# A two-helix minibinder on an MPN domain protein

## The binder's helices and the target surface

We begin with a minibinder of 78 residues, whose two helices lie across an MPN domain-containing protein from Lactobacillaceae. Every structure and binding outcome here is a computed prediction, with no measurement behind it.

The target, which may be one domain of the protein: MMSNITVTNSGFQLRDVSVEFKAKSAVEVGNYLKHQIGRQLQERLIVMSLNSQLDVIASDTIAIGQISSIVVSPREVFQIALLNNASSIILAHNHPSGHLIPSQEDIALTQKLREVGQLLQVPVTDHFIVSTDDYYSFAENQFK

The starting binder: SEYARKIRALIAELKAQLRSQERLIAYLENIRDDMIAQGYPDDNPMLMLVKDAIDLVKELHAIVEQRKRKAQADLAKQ

Structure prediction before any mutation:
Amino acid sequence: MMSNITVTNSGFQLRDVSVEFKAKSAVEVGNYLKHQIGRQLQERLIVMSLNSQLDVIASDTIAIGQISSIVVSPREVFQIALLNNASSIILAHNHPSGHLIPSQEDIALTQKLREVGQLLQVPVTDHFIVSTDDYYSFAENQFK
Amino acid sequence: SEYARKIRALIAELKAQLRSQERLIAYLENIRDDMIAQGYPDDNPMLMLVKDAIDLVKELHAIVEQRKRKAQADLAKQ
Repeated sequence: MMSNITVTNSGFQLRDVSVEFKAKSAVEVGNYLKHQIGRQLQERLIVMSLNSQLDVIASDTIAIGQISSIVVSPREVFQIALLNNASSIILAHNHPSGHLIPSQEDIALTQKLREVGQLLQVPVTDHFIVSTDDYYSFAENQFK
Repeated sequence: SEYARKIRALIAELKAQLRSQERLIAYLENIRDDMIAQGYPDDNPMLMLVKDAIDLVKELHAIVEQRKRKAQADLAKQ
């Protein structure tokens, strides 16, 4: 489920902060993501916002379509994360082909967002690539 | 009321966010100023990134300030 903060004048709704998912391990996060986006027919890039306890408190879709053909704005990513009051973020996207090896575009995007995250003190803790059957975690593979 | 209690908690949270953003802006501005003092040119990629980060946090600060003012106004009507 994707969460957003909603405030309306006619029915001002205070959204309680809630934990969508407790991210205990890469395998649990990977399995969660397989079920959320693994079957999608188009690439979908999402950002998961985490609290200081590394619980996932929000998930937001950044882009739909091949990462090589879209422009992903660090500004948009971190504006969302900061508005969610995130301590850190996890990146995730699916590969409809089922091939989980990151592309050069995936690597470049991850590195760029890591640099911005360090400056903003909202680190990118991992990037998951998922399919229907499996996942790839940058952190598990010690990707530089 | 319970509604008023929730609005007061929201206002406190927004104030905490504003303070955190102000500290982050000061931190980033120190980095920018240090790079300028070291002679980095205006088109240096890292200096441009730091300036963009400052602009982002200032934009968010304005948004959070507006949300705080709205919540304060809503509380005053209770």

At one end, the binder's Y3, K6 and L10 rest on target strands, around F12 and L14. At the other, its L24, L28, L49 and V50 cover a patch formed by the target's L119, L120 and Q121. In the middle, binder L56 and L60 meet a target helix carrying Q79, L82 and L83, while binder E59 forms a salt bridge with target R75.

At each step we swap one or two binder residues and compare the result with the parent sequence, meaning the best design so far.

## The target's leucines and strands

Our first step pairs L28K with L60W, and it is predicted to impair binding. In the parent sequence, L28 lies against target L119, and L60 against target L82 and L83. The variant cannot be placed reliably, so we have no new contacts to read. A charge beside a leucine could be costly, as could a bulky ring in the middle of the interface, but we cannot separate them.

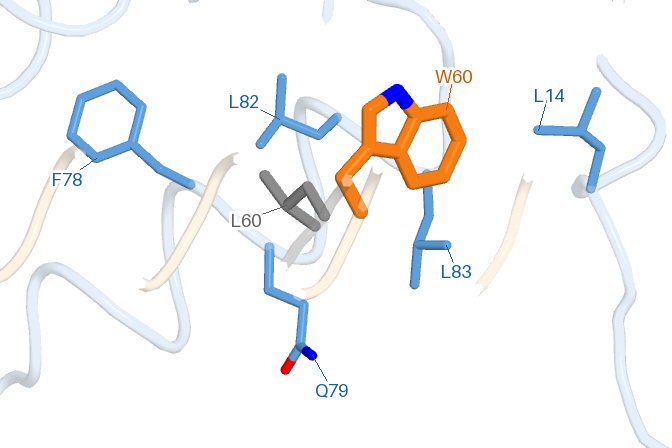
Binder swap L60W near target L14, F78, Q79, L82 and L83, with the old side chain gray, the new one orange and target residues blue. Here and below, any dashes link polar atoms that lie close in one sampled model; the text counts only contacts that most of the models share.

Next come K6E and L10F, which leave predicted affinity about the same. Binder position 6 gives up target L14 and only grazes I5, while position 10 keeps target F12 but loses L14. The binder shifts, bringing its A53 onto target L120, which may offset those losses. We keep the starting design.

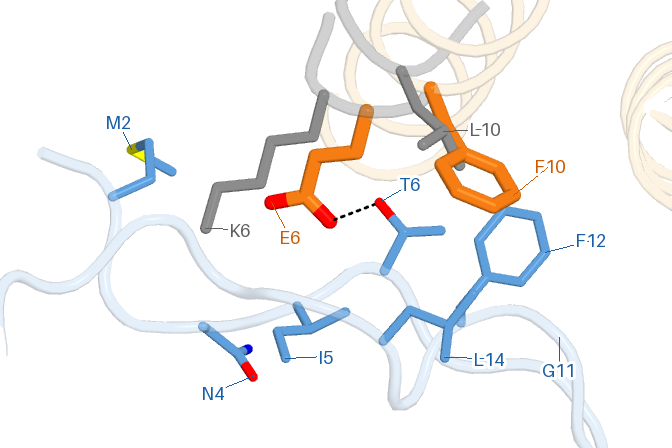
Binder swaps L10F and K6E, with target residues including I5, F12 and L14.

With D74E, predicted affinity increases. The binder's aspartate hardly reaches target F12, whereas glutamate, one methylene longer, rests against it. Contacts also appear elsewhere: binder Y3 with target L14, binder L10 with target I5, and binder L56 with target F78. The extra reach seems to help both helices settle. This variant becomes the parent sequence.

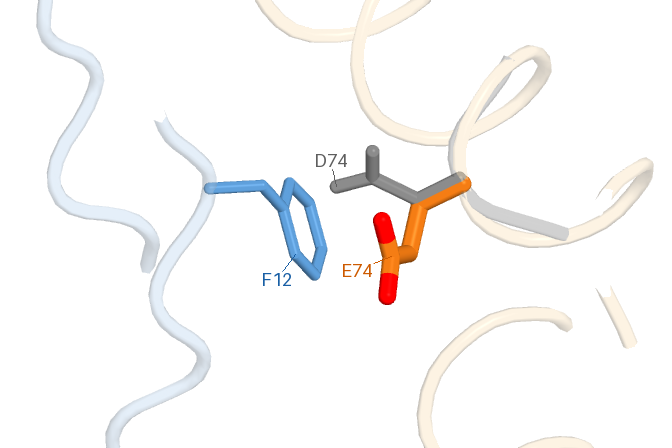
Binder swap D74E beside target F12, with the old binder laid onto the new pose.

Now take K6Y together with L28F, a pair expected to hurt a great deal. Before the swaps, K6 touches target L14 and L28 touches target L119; afterward, no dependable binding arrangement emerges. Aromatic rings may fit poorly where more slender side chains sat, though either swap could be responsible. Neither is kept.

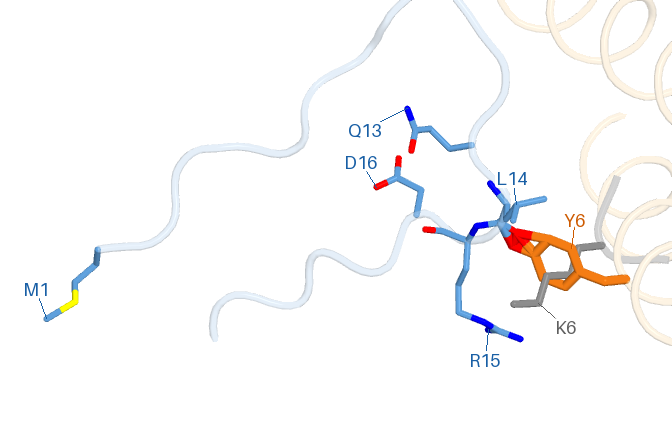
Binder swap K6Y among target M1, Q13, L14, R15 and D16.

The next step, I7M, is predicted to impair binding. Methionine contacts target F12 as isoleucine did, and binder K70 joins it there. However, binder L10 leaves that ring, and binder L56 and I63 lose target F78 and L83, respectively. The branched isoleucine may support the surrounding packing better than a flexible methionine, and it stays.

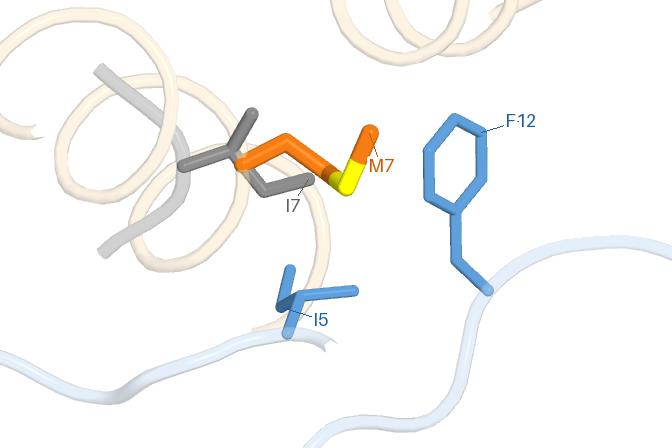
Binder swap I7M next to target I5 and F12.

## The central helix and the neighboring strands

When we make L56H, predicted affinity decreases. The binder's leucine nestles among target R75, F78, Q79 and L82. Histidine keeps the first three and hydrogen bonds to the R75 backbone, but loses L82, while binder I63 comes off target L83. Binder Y27 does reach target Q121, and binder D52 forms a salt bridge with target R75. Apparently these gains do not repay the lost hydrophobic packing, so we retain leucine.

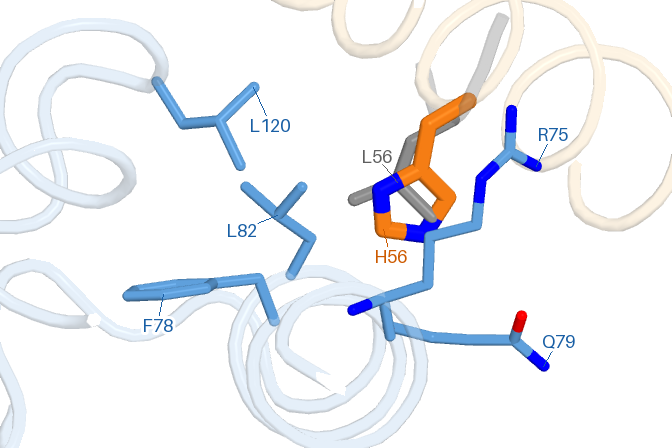
Binder swap L56H amid target R75, F78, Q79, L82 and L120.

Back at the strands, K6Q is expected to hurt. Lysine lies along target L14, whereas glutamine contacts target I5 instead. The swap shortens the side chain and removes its positive charge, and either could matter. The parent sequence stands.

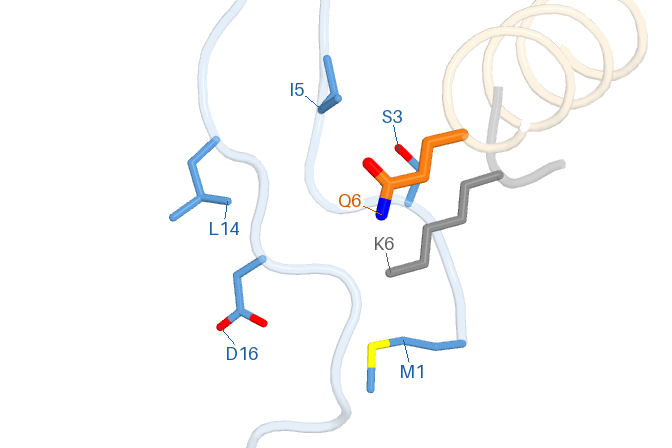
Binder swap K6Q with target M1, S3, I5, L14 and D16.

E59D makes no appreciable difference to predicted binding. Both glutamate and the shorter aspartate form the salt bridge with target R75, perhaps because a long, flexible arginine can accommodate either. With nothing gained, we continue with E59.

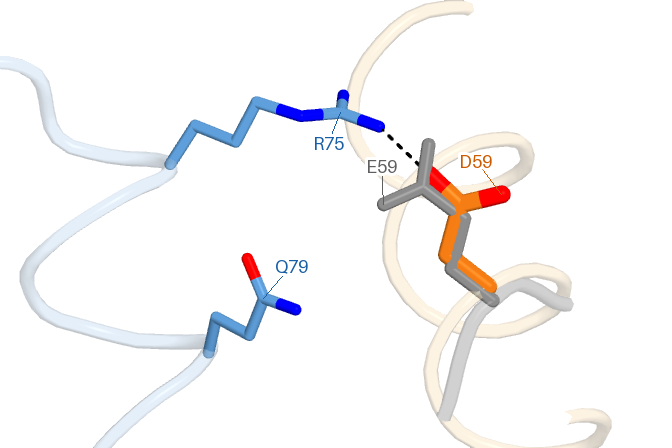
Binder swap E59D facing target R75 and Q79.

Then we reverse a charge with R67E, and predicted affinity decreases. Arginine leans on target I5, while glutamate meets target F12 in a shifted pose. Along the way, binder L10 loses target F12, binder I63 loses target L83, and binder K70 loses target V7. The long arginine may help hold the binder in register with the strands, and it remains in place.

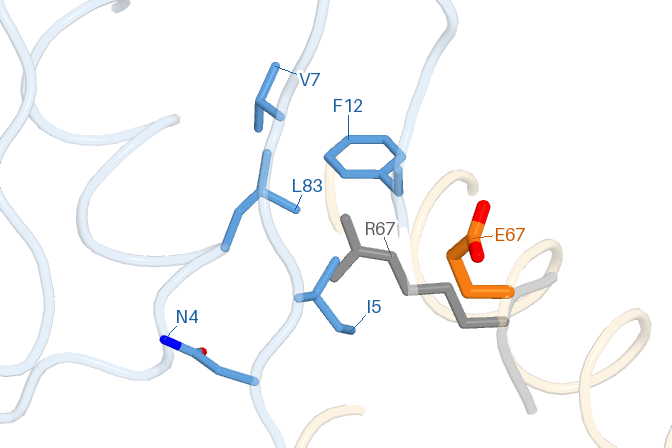
Binder swap R67E near target N4, I5, V7, F12 and L83.

K6F is predicted to impair binding. Locally, the ring spreads over target F12, Q13 and L14, where lysine contacted L14. Yet binder Y3 loses its own hold on target L14, and binder K70 leaves target V7. One side chain may be gaining surface at the expense of others. We keep the lysine.

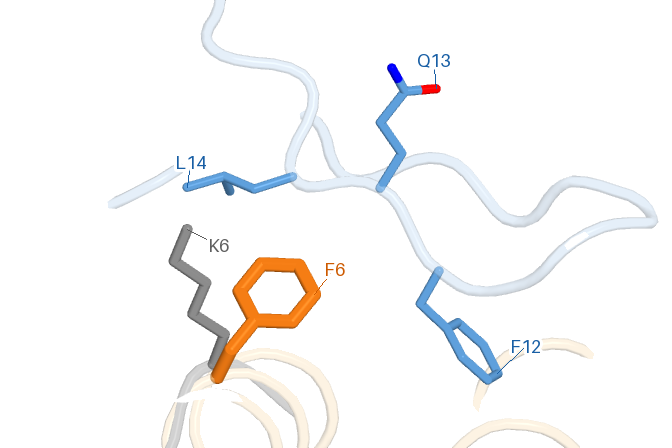
Binder swap K6F beside target F12, Q13 and L14, with the old binder superimposed on the new pose.

## The patch around target L119 and L120

With L24F, predicted affinity decreases sharply. The binder's leucine sits against target L120 and Q121, and the phenylalanine variant has no trustworthy pose. Both residues are hydrophobic, so size or shape is the likely problem, although we have no new contacts to confirm that. L24 stays.

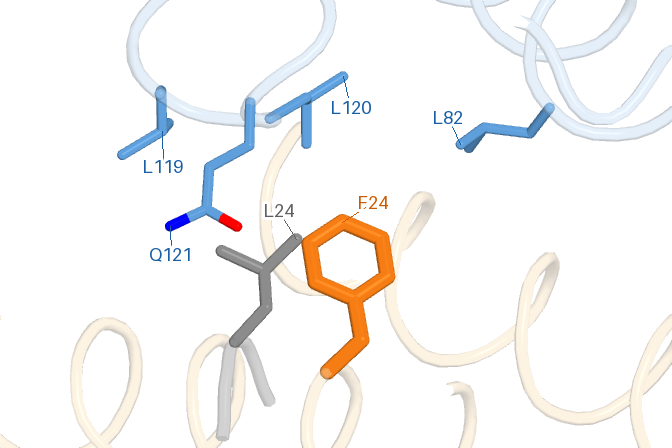
Binder swap L24F with target L82, L119, L120 and Q121.

Combining A53L and L56R is expected to hurt badly. At binder position 53, leucine keeps alanine's contact with target L120 and adds Q79. At position 56, arginine hydrogen bonds to target Q79, but gives up target F78 and L82 and brings a positive charge close to target R75. The binder shifts and picks up some other contacts, while its Y3, L24 and L28 lose target L14, L120 and L119, respectively. Crowding and repulsion are both plausible, and we drop the pair.

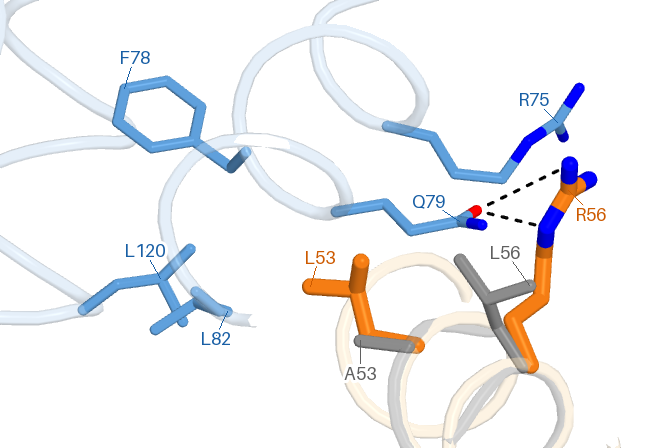
Binder swaps L56R and A53L among target R75, F78, Q79, L82 and L120, with the old binder laid onto the new pose.

## The edges of the interface

The step joining K6I and D55Y is predicted to impair binding. Binder K6 had rested on target L14, and binder D55 had just brushed target R75; neither replacement finds a lasting partner. The pose moves, with binder Y27 and M46 engaging target L119, while binder Y3, L24 and L28 lose the same contacts as in the previous step. Losing lysine fits the single swaps at that position, but the tyrosine may contribute too. The parent sequence is unchanged.

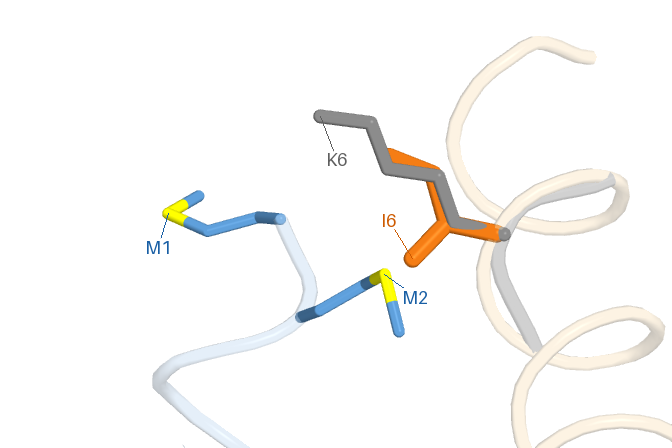
Binder swap K6I with target M1 and M2, the old binder overlaid on the new pose.

E13S and M46D together are expected to help. Their own contacts explain little: binder position 13 trades a glancing touch of target N85 for one of M2, and position 46 has no consistent partner before or after. Elsewhere, binder Q17 gains a hydrogen bond to the backbone of target L82, and binder L60 reaches target Q79. The benefit may be indirect, and we cannot assign it to either swap. Both join D74E in the parent sequence.

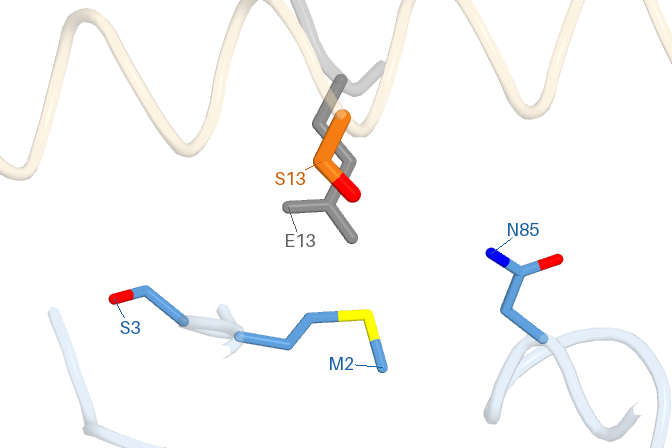
Binder swap E13S near target M2, S3 and N85.

## The contact face of the binder's second helix

At L60V, predicted affinity increases greatly. Valine touches the same target residues as leucine: Q79, L82 and L83. Binder Q17 adds a hydrogen bond to the backbone of target L83, although binder I7 leaves target F12. A smaller hydrophobic side chain may let the surfaces fit more comfortably, which would also agree with the earlier setback for the pair containing L60W. We carry V60 forward.

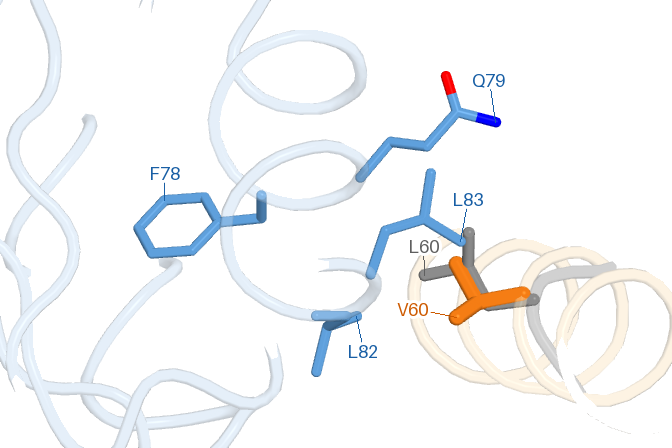
Binder swap L60V against target F78, Q79, L82 and L83.

One helical turn away, V57F is predicted to impair binding. Valine only skims target L82 and L120, and phenylalanine makes full contact with both. But binder Q17 loses its hydrogen bond to target L83, and binder L24 and Y27 lose target L120 and Q121, respectively. The ring may act as a wedge between the surfaces, so we stay with valine.

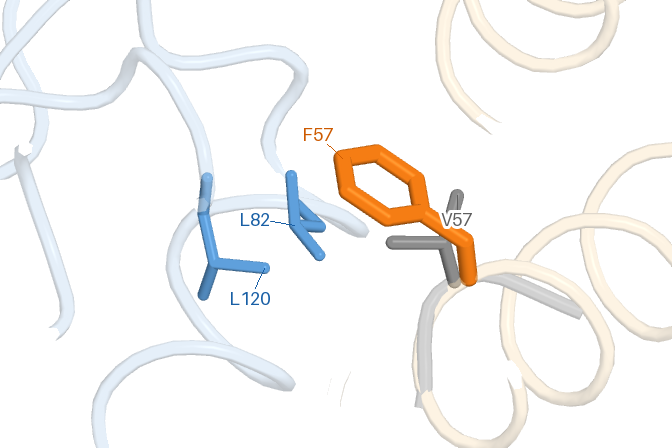
Binder swap V57F beside target L82 and L120.

With L49E and I63A, predicted binding is essentially unchanged. Binder L49 had packed against target E115 and L119; glutamate instead forms a salt bridge with target K112 while sitting near the like charge of E115. Alanine at binder position 63 scarcely reaches target L83, which isoleucine contacted, and binder I7 returns to target F12. Gains and losses may cancel, and the pair is not adopted.

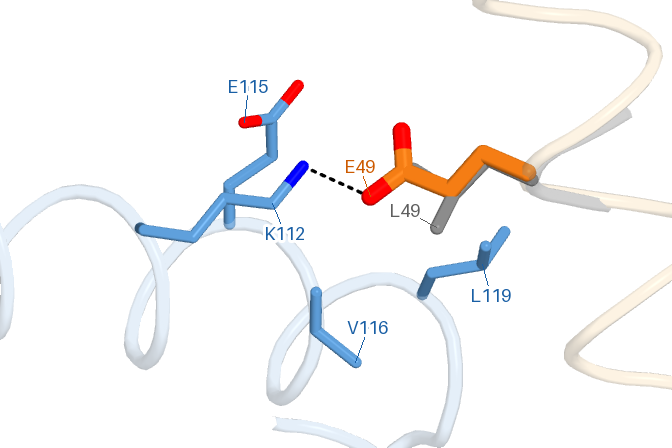
Binder swap L49E near target K112, E115, V116 and L119.

## The whole interface

The best design of the series carries E13S, M46D, L60V and D74E. It is predicted to bind far better than the starting design, and its interface is modelled with confidence.

Its sequence: SEYARKIRALIASLKAQLRSQERLIAYLENIRDDMIAQGYPDDNPDLMLVKDAIDLVKEVHAIVEQRKRKAQAELAKQ

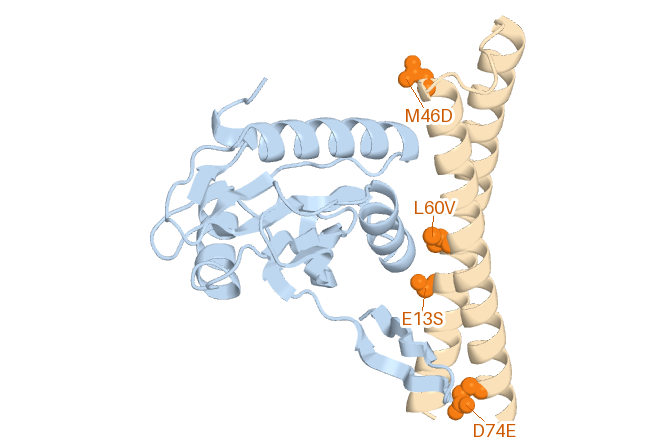
The whole final complex, with the target pale blue, the binder pale orange and side chains that differ from the start as orange spheres.

So what does this target want from a binder? At the center, the predictions favor modestly sized hydrophobic side chains: leucine at binder position 56 and valine at 60, together covering target F78, Q79, L82 and L83. Beside them, binder Q17 hydrogen bonds to the target backbone, and an acid at binder position 59, either glutamate or aspartate, pairs with target R75. Over target L119 and L120, the favored design keeps leucines at binder positions 24 and 28, with small residues at 53 and 57.

Along the strands, the predictions favor long side chains that can pack with their carbon stems. Binder E74 reaches target F12, and binder R67 rests on target I5. Binder K6 lies on target L14 and, in the final model, forms a salt bridge with target D16.

The predictions argue against aromatic rings at binder positions 6, 24 and 57, glutamine at 6, methionine at 7, histidine at 56 and glutamate at 67. Arginine at 56, extra bulk at 53 or 60, and replacements for L28 also look unfavorable, though we see them only in paired swaps. Above all, they disfavor a new local contact that comes at the cost of packing across the rest of the interface.